Scientist: The target is an SCP domain-containing protein from Bacteroidota: MKLMKALRLLFILPLLLTACKDKEAFVQIKSSENLLYQEIRDYRNSQGLKGSFTHQFILVGEAQIYSYKMANGAVEPGTEGLAEHWLKLNEKWNFYNQAALILKSDLSAPSSVFNRILELPGADSVLLAEVNQCGVGIESDASGMNYVTILLAKADS

The starting binder is a nanobody, numbered sequentially along its chain: QVQLQESGGGLVQPGGSLRLSCAASGSTFSDLVMGWYRQAPGKQREQVATITSGGSTVYADSVKGRFTISRDNAKNTVYLQMNSLKPEDTAVYYCNAYPSTKYAIFPSSWGQGTQVTVSS

This is the structural model for those sequences.
Amino acid sequence: MKLMKALRLLFILPLLLTACKDKEAFVQIKSSENLLYQEIRDYRNSQGLKGSFTHQFILVGEAQIYSYKMANGAVEPGTEGLAEHWLKLNEKWNFYNQAALILKSDLSAPSSVFNRILELPGADSVLLAEVNQCGVGIESDASGMNYVTILLAKADS
Amino acid sequence: QVQLQESGGGLVQPGGSLRLSCAASGSTFSDLVMGWYRQAPGKQREQVATITSGGSTVYADSVKGRFTISRDNAKNTVYLQMNSLKPEDTAVYYCNAYPSTKYAIFPSSWGQGTQVTVSS
Repeated sequence: MKLMKALRLLFILPLLLTACKDKEAFVQIKSSENLLYQEIRDYRNSQGLKGSFTHQFILVGEAQIYSYKMANGAVEPGTEGLAEHWLKLNEKWNFYNQAALILKSDLSAPSSVFNRILELPGADSVLLAEVNQCGVGIESDASGMNYVTILLAKADS
Repeated sequence: QVQLQESGGGLVQPGGSLRLSCAASGSTFSDLVMGWYRQAPGKQREQVATITSGGSTVYADSVKGRFTISRDNAKNTVYLQMNSLKPEDTAVYYCNAYPSTKYAIFPSSWGQGTQVTVSS
């Protein structure tokens, strides 16, 4: 019966739409998200990158939305869906040099997450990119799996 | 390391068309996400169009319906077909490219740019 599948999609779609995490006024940075940003900032500093590196509310909001979509099955875990998110941001903001990291794991401690990210092939080239803006979004699914999105970009100001 | 070379810019009258090309070398082209940005004098750089390695495309609202991005993986080349050009499309157009894996978007490489001027 096709009705049961349509009913499941209907319930999932309204829940995802009511998240409203794409609105700037509702962005709340979680402690874990800010701590992971600080791990990245401190790593960049330790590698000699002392310039501006802001945990930008606009990028945080978008990273949270993307992690929420992954946690709820609206997108497959990974970077494939990020191009459209970057274009949406750039309707109003002028980000470039975009880079990103995605992690799906059962790790929750920010330092443990950061250490896992450092072990990914090529992680240094992303973490040390020529950027000055960062946004971290972390969401969990019902099984306790965590979905981490790290957005990095440069903005002229 | 990806090297990018744009071509196809020039002077065109309003309502005219141009096709930009960007040839990529020095890396595996099939894994690249490629796009076009533009920057007009005194303005910030803005995203125009992006095409994923799988061929999915996104466009800025200001160019939807007028511009088309496409790629030819056999030639390691991305194209921007620009139709119904307006004076506000006048800018330097930059190709960019970055590798994408399931877990990462790696830093972009940039071309040197090609000038497009729309003027009567």

Colleague: Every structure and binding effect we discuss is predicted by computation, not measured.

Scientist: Tell me plainly whether threonine in place of the binder's Tyr103, in CDR3, helps or harms binding.

Colleague: Neither, really, by prediction, so the starting design remains our baseline. Threonine keeps the backbone hydrogen bond to the target's Ile102 and the contact with Leu120, but loses tyrosine's packing and hydrogen bond at Pro121. The ring seems dispensable here.

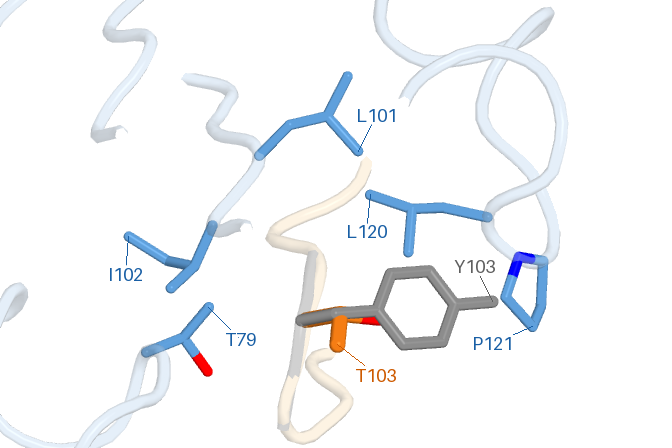
Threonine in place of Tyr103 near the target's Ile102, Leu120 and Pro121, with the old side chain gray, the new one orange and target residues blue. In every panel, a dashed line is a polar contact in that particular model; the text goes by what most predictions agree on, which may be fewer bonds.

Scientist: Which direction does affinity move with tyrosine in place of Phe106, in CDR3?

Colleague: Predicted affinity stays about level, and we keep the baseline. Both rings rest against the target's Gly122 and Val126. Tyrosine adds contact with Ser125 and a hydrogen bond to the Pro121 backbone, perhaps only repaying the cost of taking its hydroxyl out of water.

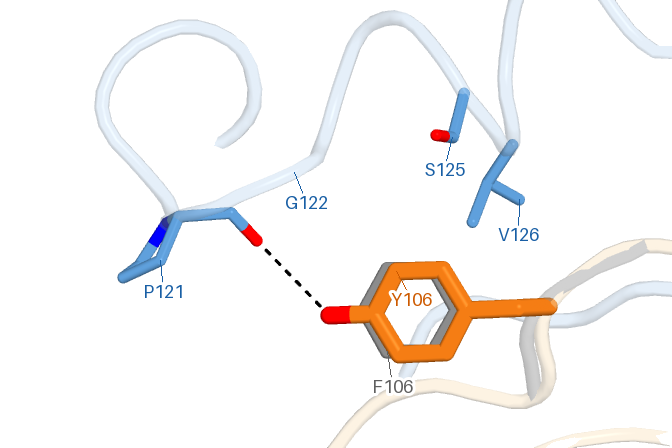
Tyrosine in place of Phe106, with the target's Pro121, Gly122, Ser125 and Val126.

Scientist: Does proline in place of Tyr98, in CDR3, undermine what the baseline does well?

Colleague: No, it builds on it in the prediction, and becomes the new baseline. Tyrosine had no lasting target contact, whereas proline sits against the target's Trp86. The binder's Leu32 now meets Thr79 and Glu80, and its Val33 meets Ala83, while its Gln44 and Gln47 release the target's Asn94 and Leu87. Proline's compact ring suits an aromatic face and may let CDR1 settle against this helix.

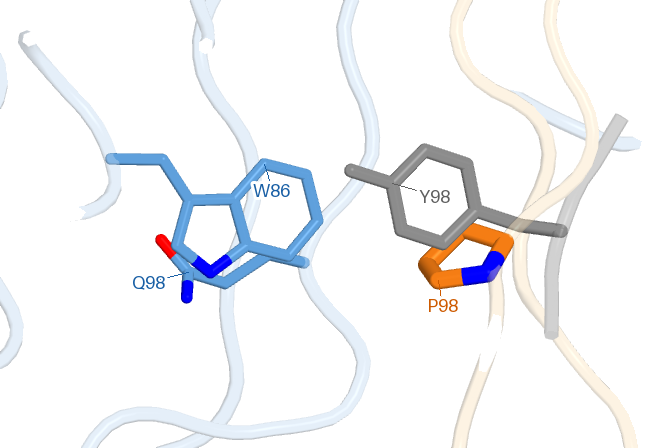
Proline in place of Tyr98, with the target's Trp86 and Gln98.

Scientist: Does threonine in place of Ser108, in CDR3, improve recognition?

Colleague: Yes, predicted recognition improves, so this candidate becomes the baseline, carrying Pro98 with it. Neither serine nor threonine steadily touches the target. The binder's Tyr37 gains a hydrogen bond to the target's Phe95 backbone, while its Trp110 leaves Tyr96. The branched side chain might steady the loop, but the contacts don't settle the reason.

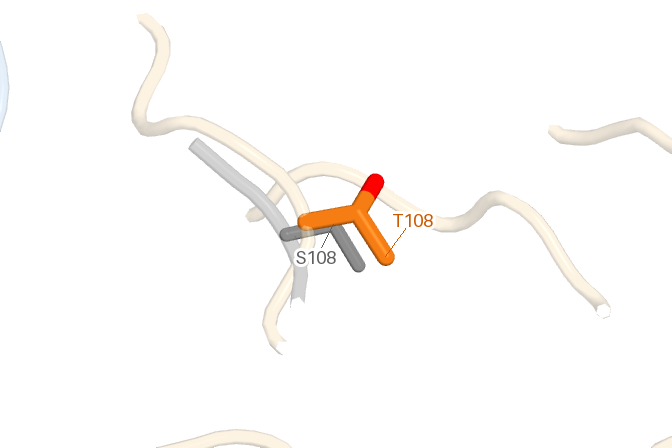
Threonine in place of Ser108, with no target residue close enough to show.

Scientist: Is binding preserved, improved or reduced with leucine in place of Pro107, in CDR3?

Colleague: Greatly reduced, by prediction, with no reliable bound arrangement. Proline nestles against the target's Ala99 and Ala129. Leucine is also hydrophobic, but it is bulkier and frees the backbone, so shape or rigidity probably matters.

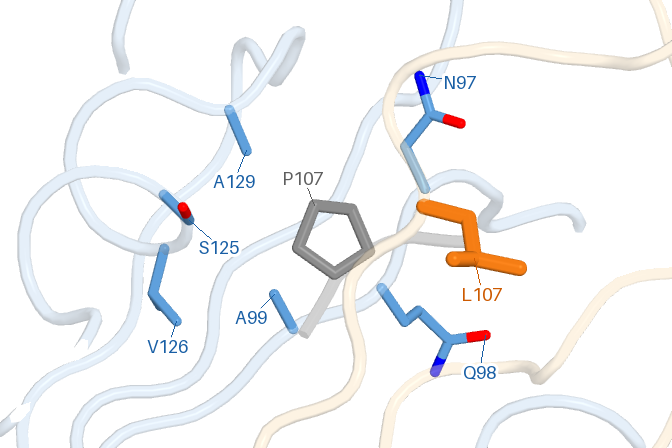
Leucine in place of Pro107, overlaid on the baseline pose near the target's Ala99 and Ala129.

Scientist: Is binding better with arginine in place of Val58, in CDR2?

Colleague: It's predicted to be far worse, and the binder finds no convincing position. Valine lies against Leu87, Asn90 and Glu91 on the target's helix. Arginine could in principle pair with that glutamate, but its long, charged side chain probably fits poorly.

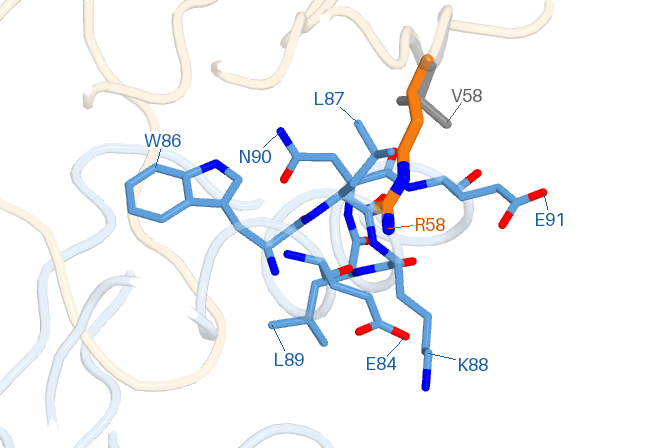
Arginine in place of Val58, overlaid on the baseline pose near the target's Leu87, Asn90 and Glu91.

Scientist: Does glutamate in place of the binder's Pro107 help or harm?

Colleague: It harms predicted binding severely, leaving the docking uncertain. The target's Ala99 and Ala129 offer proline small nonpolar surfaces, with nothing to compensate a charge. Glutamate also gives up the ring's backbone constraint.

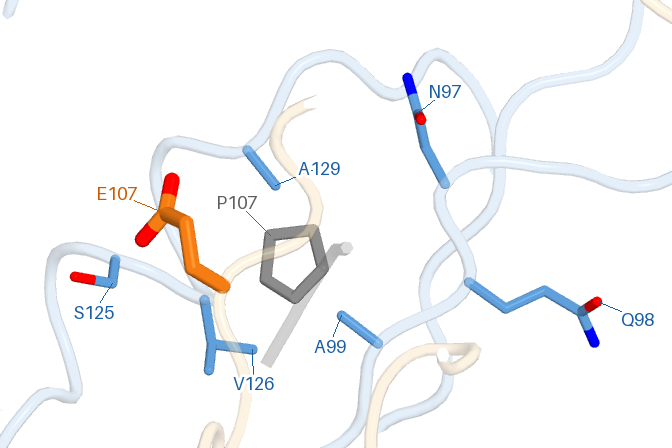
Glutamate in place of Pro107, overlaid on the baseline pose near the target's Ala99 and Ala129.

Scientist: Which way does affinity move with leucine in place of Ile105, in CDR3?

Colleague: Downward, in the prediction. Leucine keeps the packing and backbone hydrogen bond at the target's Ala100 and adds Ala99, but loses isoleucine's contacts with Thr79, Leu82 and Trp86. The binder's Val33 also leaves Trp86, and gains at its Tyr37 and Trp110 don't compensate. Isoleucine's branching apparently bridges the target's strand and helix better.

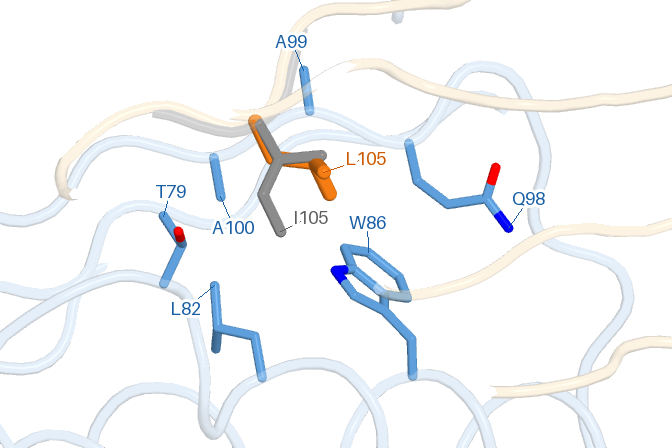
Leucine in place of Ile105, with the target's Thr79, Leu82, Trp86, Ala99 and Ala100.

Scientist: Does arginine in place of the binder's Pro107 undermine the baseline?

Colleague: Yes, badly, in the prediction, and no dependable complex emerges. Hydrophobic, negative and positive replacements have now all fared poorly, which suggests that proline's compact, rigid ring is what suits the target's Ala99 and Ala129.

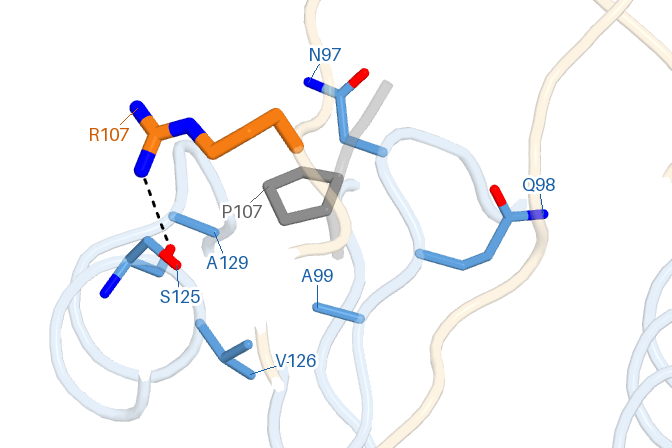
Arginine in place of Pro107, with the target's Ala99, Ser125, Val126 and Ala129.

Scientist: Does threonine in place of the binder's Val58 improve recognition?

Colleague: No, predicted recognition worsens sharply. Threonine only grazes the target's Leu87 and Glu91 and loses valine's contact with Asn90. The binder's Tyr37 and Gln47 also lose hydrogen bonds to the target's backbone. Threonine has nearly valine's shape with a hydroxyl replacing a methyl, so nonpolar character seems important.

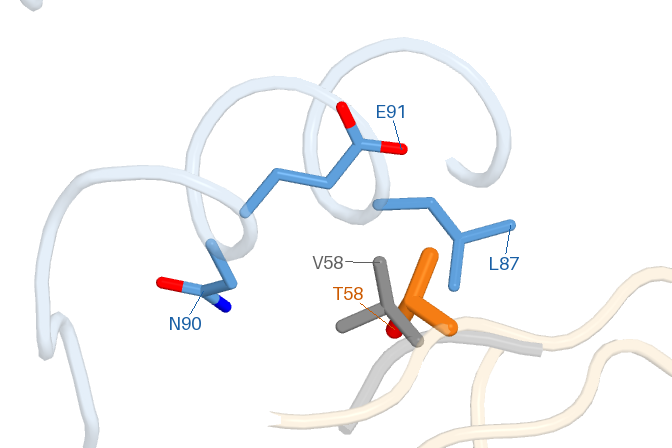
Threonine in place of Val58, with the target's Leu87, Asn90 and Glu91.

Scientist: Is binding preserved, improved or reduced with tryptophan in place of the binder's Phe106?

Colleague: Predicted binding is much reduced. Tryptophan touches the target's Gly122, Ser125 and Val126, just as phenylalanine does in this baseline. Although some contacts form elsewhere, the binder's Leu32 and Val33 lose Thr79, Glu80 and Ala83. The larger ring may shift the binder enough to loosen CDR1.

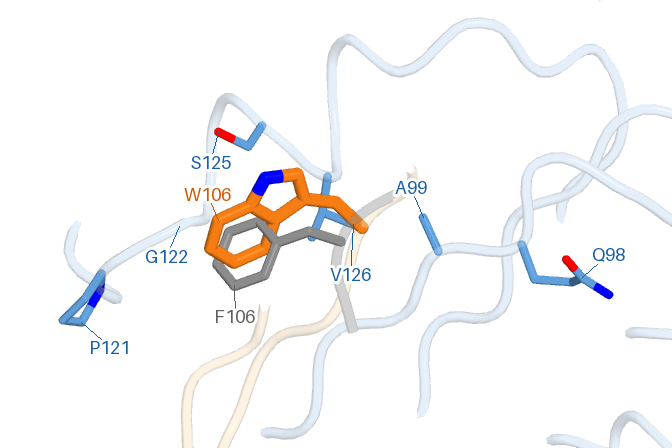
Tryptophan in place of Phe106, with the target's Gly122, Ser125 and Val126.

Scientist: Is binding better with proline in place of Thr57, in CDR2?

Colleague: No, it's computed to be far worse. Threonine only brushes the target's Leu87, and proline makes no lasting contact. The binder's Pro107 gains contacts, but its Leu32 and Val33 lose the target's Thr79, Glu80 and Trp86. Proline may distort the backbone beside the binder's sensitive Val58.

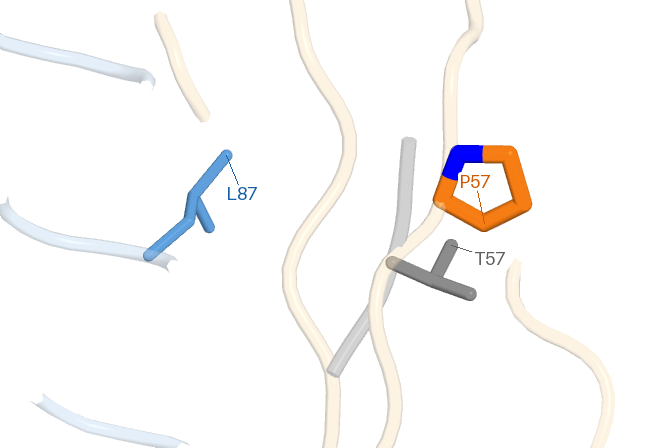
Proline in place of Thr57, with the target's Leu87.

Scientist: Does aspartate in place of the binder's Ile105 help or harm?

Colleague: It does great harm in the prediction, which gives no trustworthy binding mode. Isoleucine fills a largely nonpolar space among the target's Thr79, Leu82, Trp86 and Ala100. Aspartate would probably fill it poorly and bury a charge.

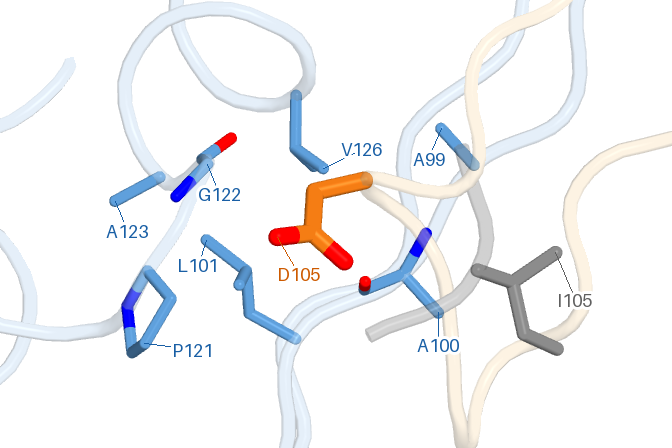
Aspartate in place of Ile105, overlaid on the baseline pose near the target's Ala99, Ala100 and Leu101.

Scientist: Where does affinity go with lysine in place of the binder's Val58?

Colleague: Steeply down, by prediction, with the binder's placement unresolved. As with arginine, a possible salt bridge to the target's Glu91 seems no substitute for valine's close fit against Leu87 and Asn90.

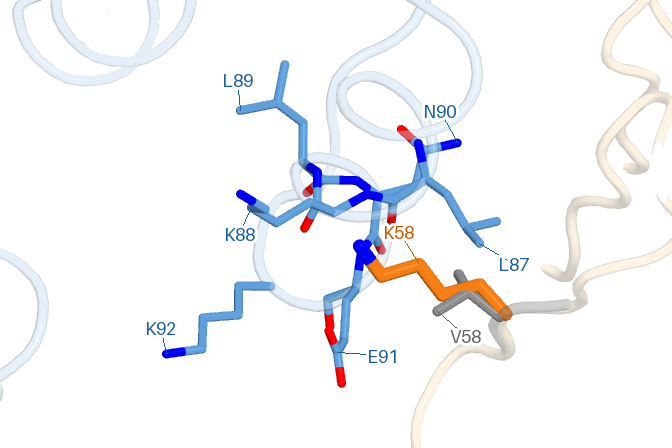
Lysine in place of Val58, overlaid on the baseline pose near the target's Leu87, Asn90 and Glu91.

Scientist: Does phenylalanine in place of the binder's Val58 undermine the baseline?

Colleague: Yes, predicted binding suffers heavily. The ring still meets the target's Leu87 and Glu91 but loses Asn90, and the binder's Gln47 and Thr50 lose their hydrogen bonds to that asparagine. Gains elsewhere don't make up for it. The position seems to need a small side chain as well as a nonpolar one.

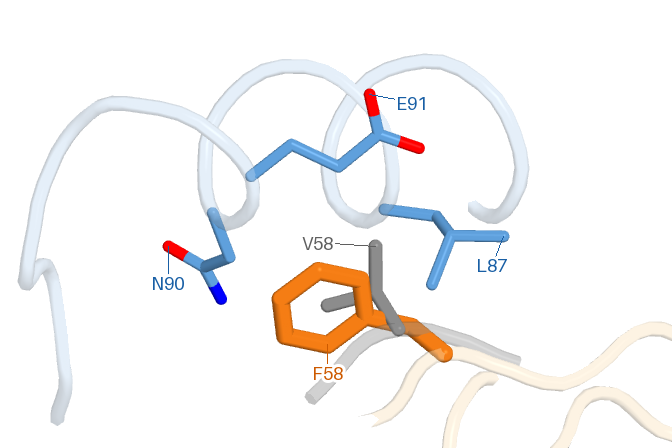
Phenylalanine in place of Val58, with the target's Leu87, Asn90 and Glu91.

Scientist: Does arginine in place of Thr101, in CDR3, improve recognition?

Colleague: No, modelled recognition is far poorer. The backbone hydrogen bond to the target's Thr79 survives, so the local contact doesn't explain it. Farther away, contacts rearrange, with the binder's Leu32, Val33 and Tyr37 losing the target's Glu80, Trp86 and Phe95, respectively.

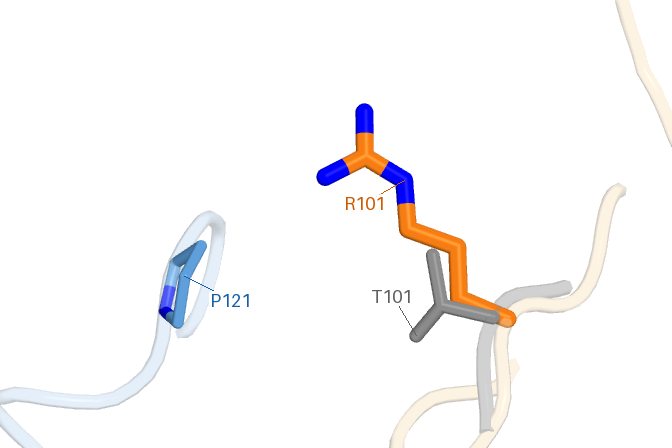
Arginine in place of Thr101, with the target's Pro121.

Scientist: Is binding preserved, improved or reduced with isoleucine in place of the binder's Thr101?

Colleague: Drastically reduced, by prediction, without a credible docked structure. Threonine bonds to the target's Thr79 through its backbone, which isoleucine could also do. Since arginine also fares badly, threonine's small size or hydroxyl may support the loop's shape.

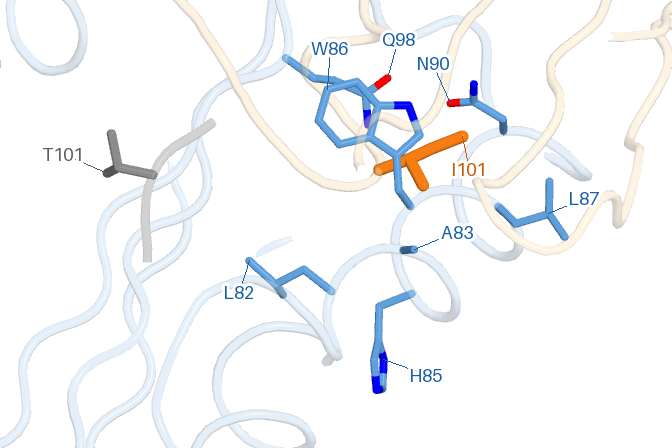
Isoleucine in place of Thr101, overlaid on the baseline pose near the target's Leu82, Ala83 and Trp86.

Scientist: Is binding better with tyrosine in place of Ser56, in CDR2?

Colleague: No, it's predicted to be much worse, and the complex becomes uncertain. Serine makes only glancing contact with the target's Leu87, which explains little. A large ring may crowd the helix or disturb CDR2.

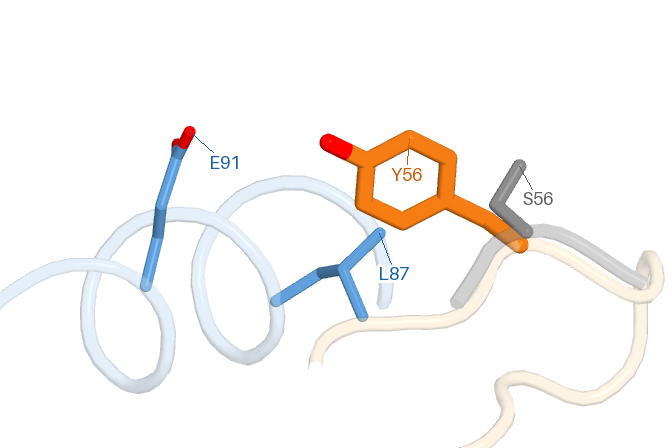
Tyrosine in place of Ser56, overlaid on the baseline pose near the target's Leu87 and Glu91.

Scientist: Which design comes out best overall?

Colleague: The one with proline in place of Tyr98 and threonine in place of Ser108. It is predicted to bind far better than the start, with a confidently modelled interface. Its sequence is: QVQLQESGGGLVQPGGSLRLSCAASGSTFSDLVMGWYRQAPGKQREQVATITSGGSTVYADSVKGRFTISRDNAKNTVYLQMNSLKPEDTAVYYCNAPPSTKYAIFPTSWGQGTQVTVSS

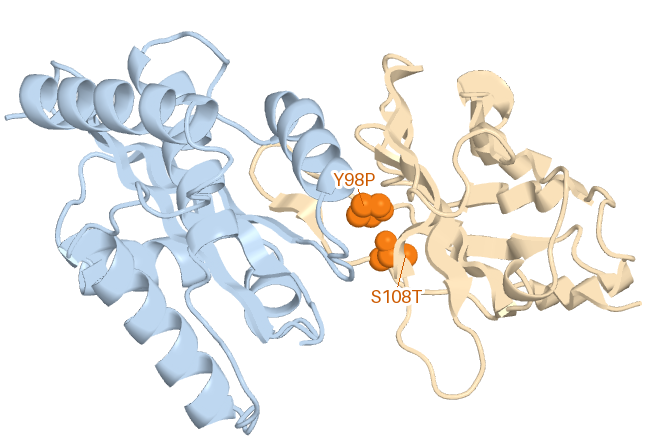
The final complex, with the target pale blue, the binder pale orange and the changed side chains as orange spheres.

Scientist: So what does this target want from a binder?

Colleague: The predictions favor compact, largely nonpolar side chains along the target's helix from Thr79 to Glu91. The binder supplies Leu32 and Val33, Pro98 against the target's Trp86, and Val58 against Leu87, Asn90 and Glu91. Its Ile105 bridges that helix and the neighboring strand, Pro107 fits the target's Ala99 and Ala129, and Phe106 covers Gly122 through Val126.

Hydrogen bonds join the binder's CDR3 backbone to the target's Thr79, Ala100 and Ile102, while the binder's Tyr37, Gln47 and Thr50 bond to Phe95 or Asn90. Threonine is favored at binder positions 101 and 108, apparently for indirect reasons. Threonine at 103 and tyrosine at 106 were tolerated in the starting design.

The predictions argue against charge at binder positions 58, 101, 105 and 107, extra bulk at 56, 58, 101, 106 and 107, and proline at 57. Even threonine for Val58 or leucine for Ile105 costs predicted binding, so both the shape and the polarity of a side chain need to match.